Scientist: The target is an antitoxin from Pseudomonas: MNSPLFSSVVAYAQQCERQLAEILHLRPNLDRKQVSAWVDEQSHARADSDPLQLLRLINAKVRSGKRLPWE

The starting nanobody, numbered sequentially along its chain: EVQLVESGGGLVEAGGSLRLSCVASGLSLEFIDMAWFRQVPGQEREFVSHISHSGRNIYYADSVKGRFTISRDNAKNAMYLQMNELKPDDTAVYYCAAASYTGGRVYSESVYSFWGQGTQVTVSS

Folding the sequences together gives this model.
């Protein structure tokens, strides 16, 4: 096992996967690749855009029945 | 168990090629930025290349541009480094590294918080 630094990346990756799983559970017709591509585009356009925060934004919109940013 | 495992290192003559692989287990790379660094004993780790989680943003150190190509395959949970036109100065231990969020600071080793154990590349003249 690695250092505490390893734990933070693993936790981050697990949180991202959980957010995506919840999004796809609530909207099963969504394309996983479209969500991932949108996250990358935002990160490219704005260097300080955090993928996890973007996934949480999408999850919140899905949970509240609101339009997704690319719709 | 969670690991990053590098492979593909070895001994090669100058002008030759090697392809390095970094495979993750227990960790999905889908939203994870990845990089290659290299280190000669007694020196600091040197940035080699970076690839964003979707593969859209790619950066290279000046010393390897045009000779090295980074890629990833998220379906295989892997990252690769194709190294062509190898020079003795490329001799080092090569590490794959992962970051949850680089914020554009792709060149600094401190942004990458999870590392493999390294694979030796030796380029003879």
């Amino acid at each position: 096992m690695n250092s505490p630094l390893f734990s933070s990346v693993v936790a981050y990756a697990q949180q991202c996967e959980r957010q995506l799983a919840e999004i796809l559970h609530l909207r099963p017709n969504l394309d996983r690749k479209q969500v991932s591509a949108w996250v990358d585009e935002q990160s490219h356009a704005r260097a300080d855009s955090d993928p996890l925060q973007l996934l949480r934004l999408i999850n919140a919109k899905v949970r509240s029945g609101k339009r997704l940013p690319w719709e | 168990e969670v690991q990053l495992v590098e492979s593909g290192g070895g001994l090669v003559e100058a002008g030759g090629s090697l392809r390095l692989s970094c495979v993750a287990s227990g960790l999905s790379l889908e939203f994870i930025d990845m990089a290659w660094f290299r280190q000669v004993p007694g020196q600091e780790r040197e940035f080699v290349s970076h690839i964003s989680h979707s593969g859209r943003n790619i950066y290279y150190a000046d010393s390897v541009k045009g000779r090295f190509t980074i890629s990833r395959d998220n379906a295989k949970n892997a990252m690769y480094l194709q190294m062509n036109e190898l020079k003795p100065d490329d001799t080092a231990v090569y590490y794959c590294a992962a970051a949850s969020y680089t914020g554009g600071r792709v060149y600094s080793e401190s942004v990458y918080s999870f590392w493999g154990q390294g694979t030796q590349v030796t380029v003879s003249s």

Colleague: All structures and outcomes here are computed predictions, untested by experiment.

Scientist: What does tryptophan in place of Ser100, in the binder's CDR3, do?

Colleague: The calculation disfavors it. Serine rests against the target's Tyr12, and tryptophan also reaches Val9, but the binder's Phe114 loses the target's Asn2. The large ring may be awkward against this helix.

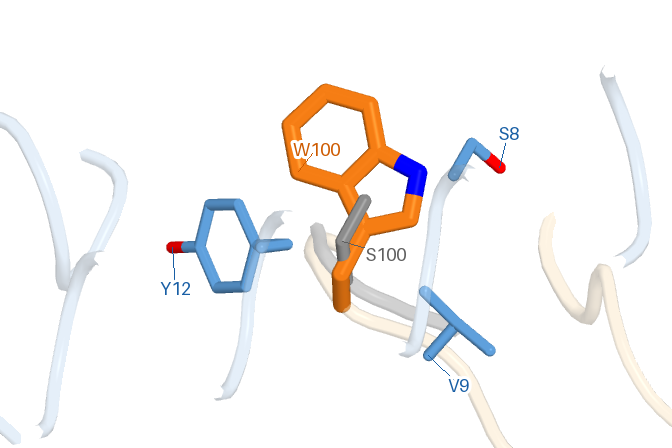
Tryptophan in place of Ser100 near the target's Val9 and Tyr12, with the old side chain gray, the new orange and target residues blue. Each close-up shows one of several predicted models, with close polar atoms joined by dashes; a bond that most other predictions lack is treated as absent in the text.

Scientist: And serine in place of Asn57 in CDR2, with tryptophan in place of Tyr101 in CDR3?

Colleague: Predicted binding is about the same, so the starting design remains the incumbent. Serine preserves asparagine's hydrogen bond to the target's His44. Tryptophan lies along the same target loop as tyrosine, adding Ala47 but losing a bond to Asp48's backbone.

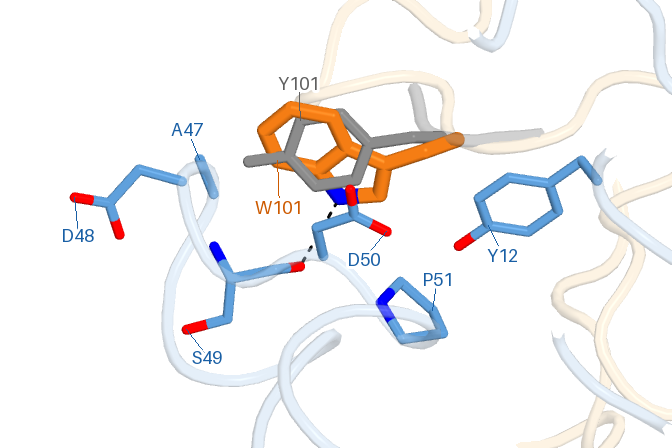
Tryptophan in place of Tyr101, by the target's loop from Ala47 to Asp50.

Scientist: How about valine in place of Leu27 in CDR1, plus alanine in place of Ser113 in CDR3?

Colleague: That variant is less likely to bind, by the model. Leucine sits against the target's Val10, which the shorter valine only grazes. Position 113, previously marginal, picks up the target's Leu5. Lost hydrophobic reach could explain it, though the swaps aren't separated.

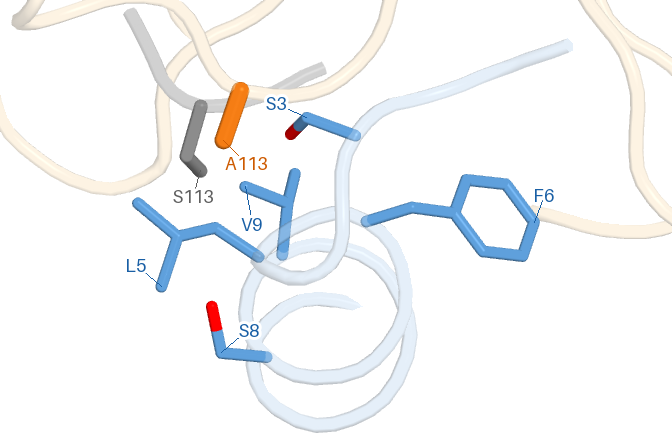
Alanine in place of Ser113, near the target's Leu5, Ser8 and Val9.

Scientist: What about tryptophan in place of Phe31, in CDR1?

Colleague: The calculation has no real preference, and phenylalanine stays. Both rings nestle against the target's Cys16, Leu20, Ser36, Val39 and Leu55. Tryptophan adds a hydrogen bond to Glu17 without evident benefit, so covering this largely hydrophobic patch seems to matter more.

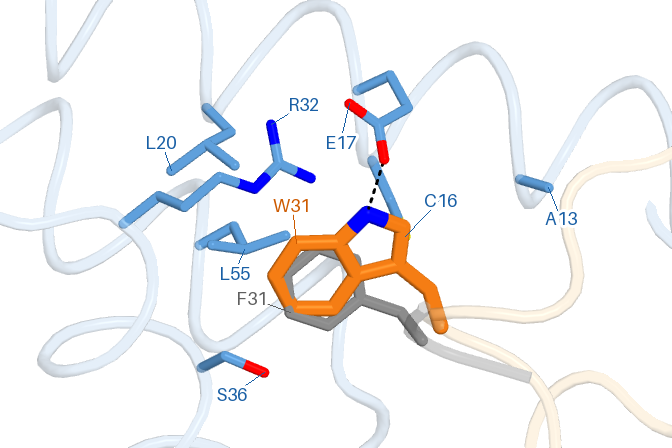
Tryptophan in place of Phe31, among the target's Cys16, Glu17, Leu20 and Leu55.

Scientist: Suppose CDR2 takes aspartate in place of Ser54 and histidine in place of Asn57?

Colleague: Predicted stability hardly changes, and neither is kept. Aspartate trades a hydrogen bond to the target's Asp40 for a like charge nearby, and histidine lets go of His44. The binder's His53 gains contacts with the target's Ser43 and Pro51, perhaps compensating.

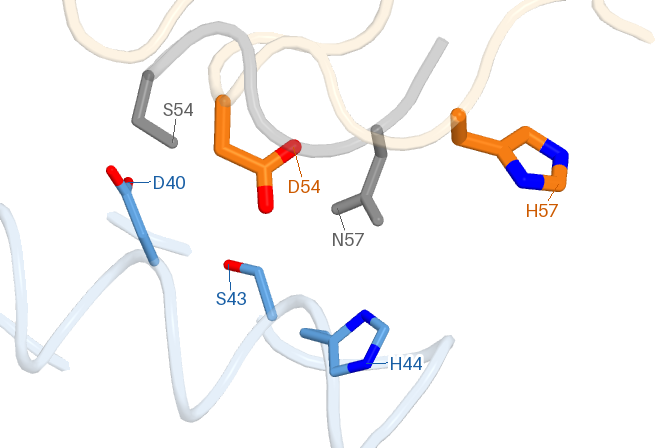
Aspartate in place of Ser54 and histidine in place of Asn57, near the target's Asp40 and His44.

Scientist: And phenylalanine in place of His53, in that same loop?

Colleague: It is predicted to strengthen binding and becomes the incumbent. Histidine leans only on the target's Asp40, while phenylalanine also covers Ser36, Val39 and Pro51. A nonpolar ring probably suits that valine and proline better. The binder's Ser54 also gains a backbone hydrogen bond with Asp40.

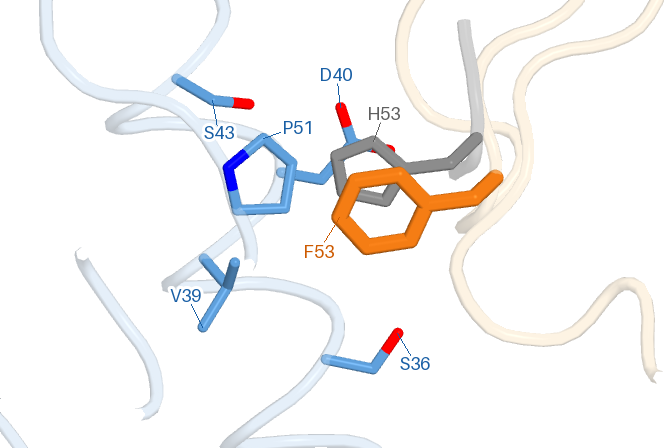
Phenylalanine in place of His53, beside the target's Ser36, Val39, Asp40 and Pro51.

Scientist: What happens with arginine in place of Ser28, in CDR1?

Colleague: The model predicts a destabilized complex, so serine stays. Serine hydrogen-bonds to the target's Glu17, whereas arginine merely lies against it, forming no salt bridge despite the opposite charge. The binder's Ser54 also loses its backbone bond with the target's Asp40.

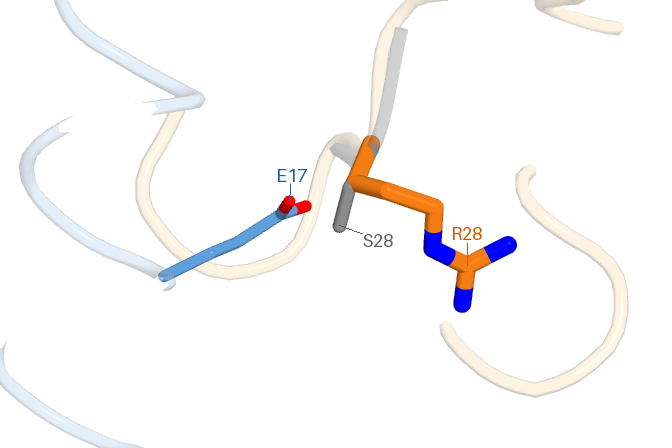
Arginine in place of Ser28, next to the target's Glu17.

Scientist: What of histidine in place of Phe53, together with tryptophan in place of Ser113?

Colleague: This variant is strongly disfavored by the calculation. Histidine hydrogen-bonds to the target's Asp40 but gives up Ser36 and Pro51, while tryptophan settles on Val9, which serine only brushes. The earlier comparison at 53 suggests the reversal costs something; tryptophan's share is unclear.

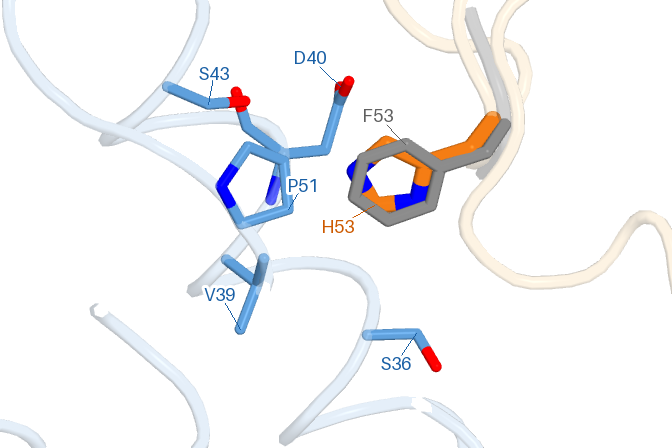
Histidine in place of Phe53, near the target's Val39, Asp40 and Pro51.

Scientist: How does isoleucine in place of Phe31 fare, with histidine in place of Ser54?

Colleague: The pair is predicted to weaken binding. Isoleucine holds the target's Cys16 and Leu55 but misses Leu20. Histidine spreads over the target's Lys33, Ser36 and Ala37, yet lacks serine's side-chain bond to Asp40. The binder's Ser28 also leaves the target's Glu17. Either swap could be responsible.

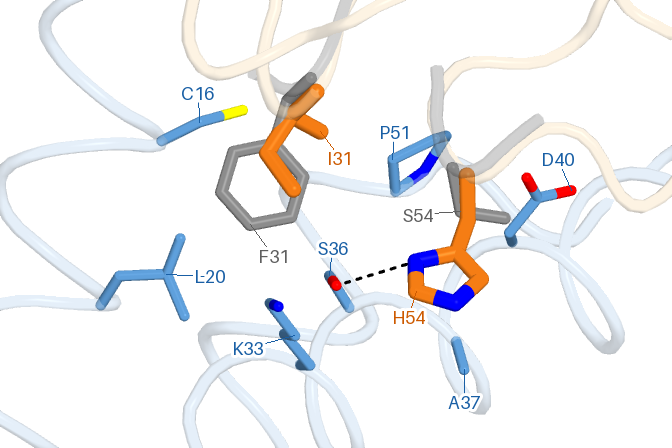
Isoleucine in place of Phe31 and histidine in place of Ser54, with the target's Cys16, Leu20, Ser36 and Asp40.

Scientist: And serine in place of Glu30 in CDR1, with arginine in place of Asn57?

Colleague: By the model, this variant is more likely to bind, and it takes over as incumbent. Glutamate forms a salt bridge with the target's Arg32 but sits near the like-charged Glu17; serine gives up the bridge and hydrogen-bonds to Glu17. Arginine turns asparagine's hydrogen bond with the target's Asp40 into a salt bridge. Both plausibly suit these acidic spots, but neither can be credited alone.

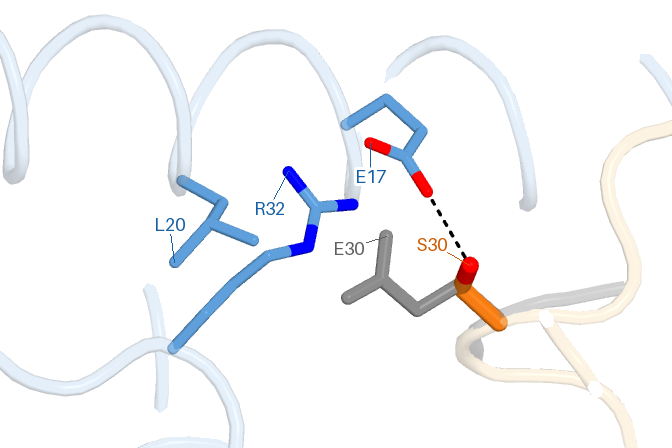
Serine in place of Glu30, near the target's Glu17 and Arg32.

Scientist: What about arginine in place of Phe31, and methionine in place of Ser52 in CDR2?

Colleague: The calculation disfavors that heavily, and cannot place the binder with confidence, so new contacts are unknown. Phenylalanine covers the target's Cys16, Leu20 and Leu55, and serine bonds to Asp40. A charge on that greasy patch could be costly, as could losing the hydroxyl.

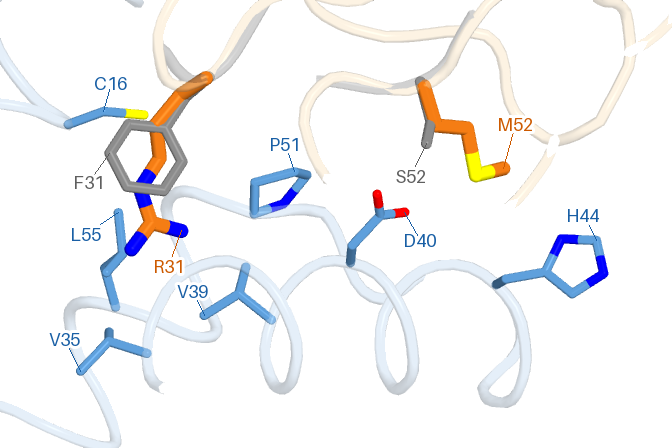
Arginine in place of Phe31 and methionine in place of Ser52, laid onto the incumbent's pose near the target's Cys16, Asp40 and Leu55.

Scientist: And threonine in place of Ser28?

Colleague: It is predicted to stabilize the complex, making it the new incumbent. Threonine stays against the target's Glu17 without serine's hydrogen bond. The binder's Phe31 gains a backbone bond with the target's Tyr12, and its Phe114 meets Val9. Arginine loses the same Glu17 bond, so the difference may lie in how a compact, branched residue seats the loop.

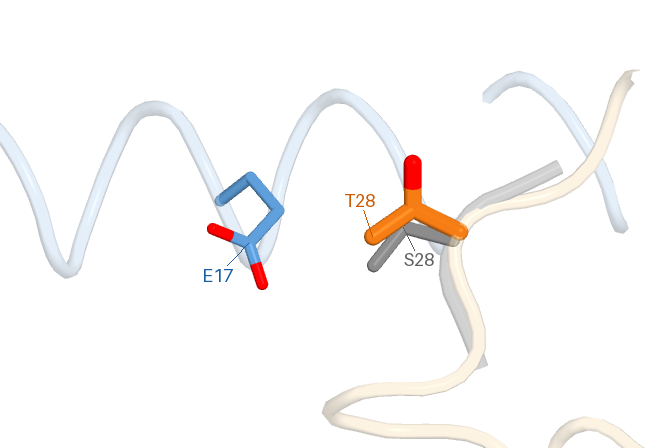
Threonine in place of Ser28, next to the target's Glu17.

Scientist: What comes of alanine in place of Ser100 and phenylalanine in place of Tyr101?

Colleague: The variant is about as likely to bind, by the model, and the incumbent stands. Alanine keeps serine's contacts with the target's Val9 and Tyr12, including the backbone bond. Phenylalanine loses tyrosine's bond to the backbone of the target's Ser43 but reaches Pro51. Neither hydroxyl looks essential.

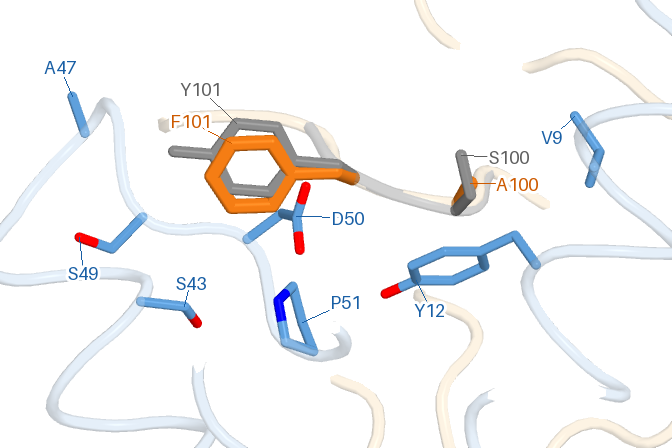
Alanine in place of Ser100 and phenylalanine in place of Tyr101, near the target's Tyr12, Ser43 and Pro51.

Scientist: How about valine in place of Ile32, in CDR1?

Colleague: Predicted binding weakens. Isoleucine fits against the target's Tyr12 and Ala13; valine, a carbon shorter, scarcely reaches Ala13. The binder's Phe31 and Ser100 both lose their backbone bonds with Tyr12, suggesting isoleucine supports its surroundings.

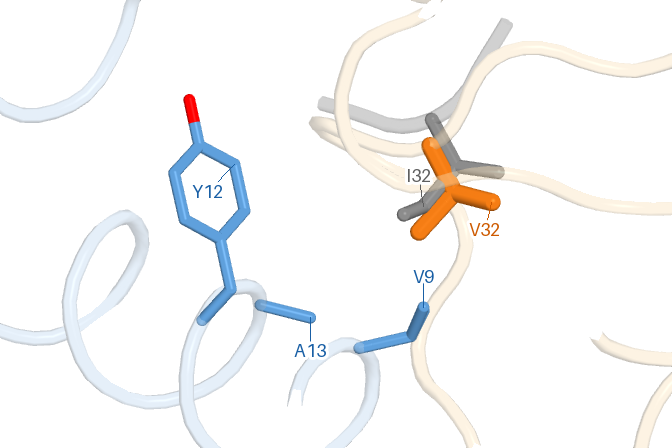
Valine in place of Ile32, by the target's Tyr12 and Ala13.

Scientist: And tyrosine in place of Ser54?

Colleague: That is disfavored by the calculation. Tyrosine adds the target's Lys33 and Ala37 but forfeits serine's side-chain bond to Asp40, and the same two bonds with Tyr12 disappear. Since the variant with aspartate here holds level without that Asp40 bond, bulk may be the greater problem.

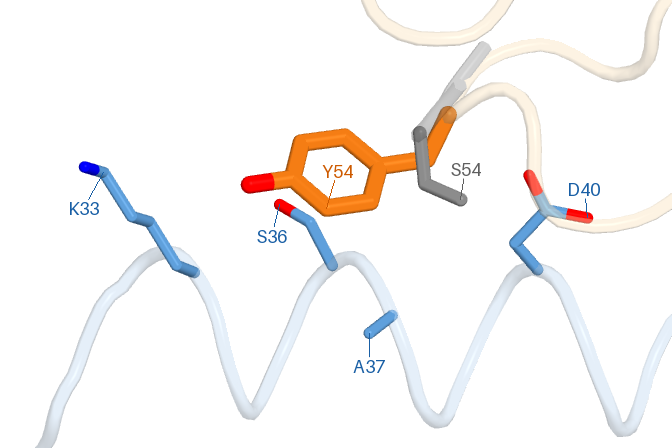
Tyrosine in place of Ser54, near the target's Lys33, Ser36, Ala37 and Asp40.

Scientist: What does tryptophan in place of Phe114, in CDR3, do?

Colleague: It is predicted to destabilize the complex substantially. Phenylalanine rests on the target's Phe6 and Val9, while tryptophan only skims Asn2 and Val9. The binder's Phe31 also loses its bond with the target's Tyr12. The larger ring apparently fits poorly here.

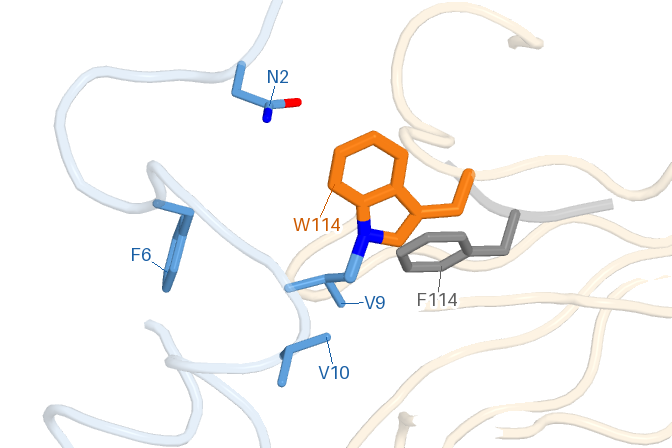
Tryptophan in place of Phe114, near the target's Asn2, Phe6 and Val9.

Scientist: Which design comes out best overall?

Colleague: The one carrying Thr28, Ser30, Phe53 and Arg57. It is strongly favored over the start, with a confidently predicted interface: EVQLVESGGGLVEAGGSLRLSCVASGLTLSFIDMAWFRQVPGQEREFVSHISFSGRRIYYADSVKGRFTISRDNAKNAMYLQMNELKPDDTAVYYCAAASYTGGRVYSESVYSFWGQGTQVTVSS

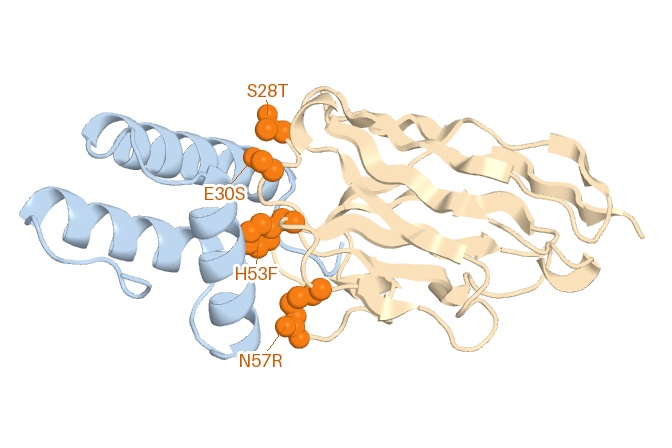
The final complex, with the target pale blue, the binder pale orange and side chains that differ from the start as orange spheres.

Scientist: So what does this target want from a binder?

Colleague: The predictions favor well-fitted hydrophobic side chains on its helices. The binder's Leu27, Ile32 and Phe114 cover the stretch from the target's Phe6 to Ala13. An aromatic at binder position 31 covers the target's Cys16, Leu20 and Leu55, and phenylalanine at 53 meets its Val39 and Pro51.

Near the target's acids, they favor small hydroxyl-bearing residues: Thr28 and Ser30 by Glu17, and Ser52 and Ser54 by Asp40. Arginine suits binder position 57, though in the final model it bonds to the target's His44 rather than Asp40. Position 101 accepts several aromatics.

They argue against large rings at binder positions 54 and 100, tryptophan at 114, arginine at 28 and valine at 32. Paired swaps also cast doubt on shortening Leu27, or replacing Phe31 with isoleucine or arginine.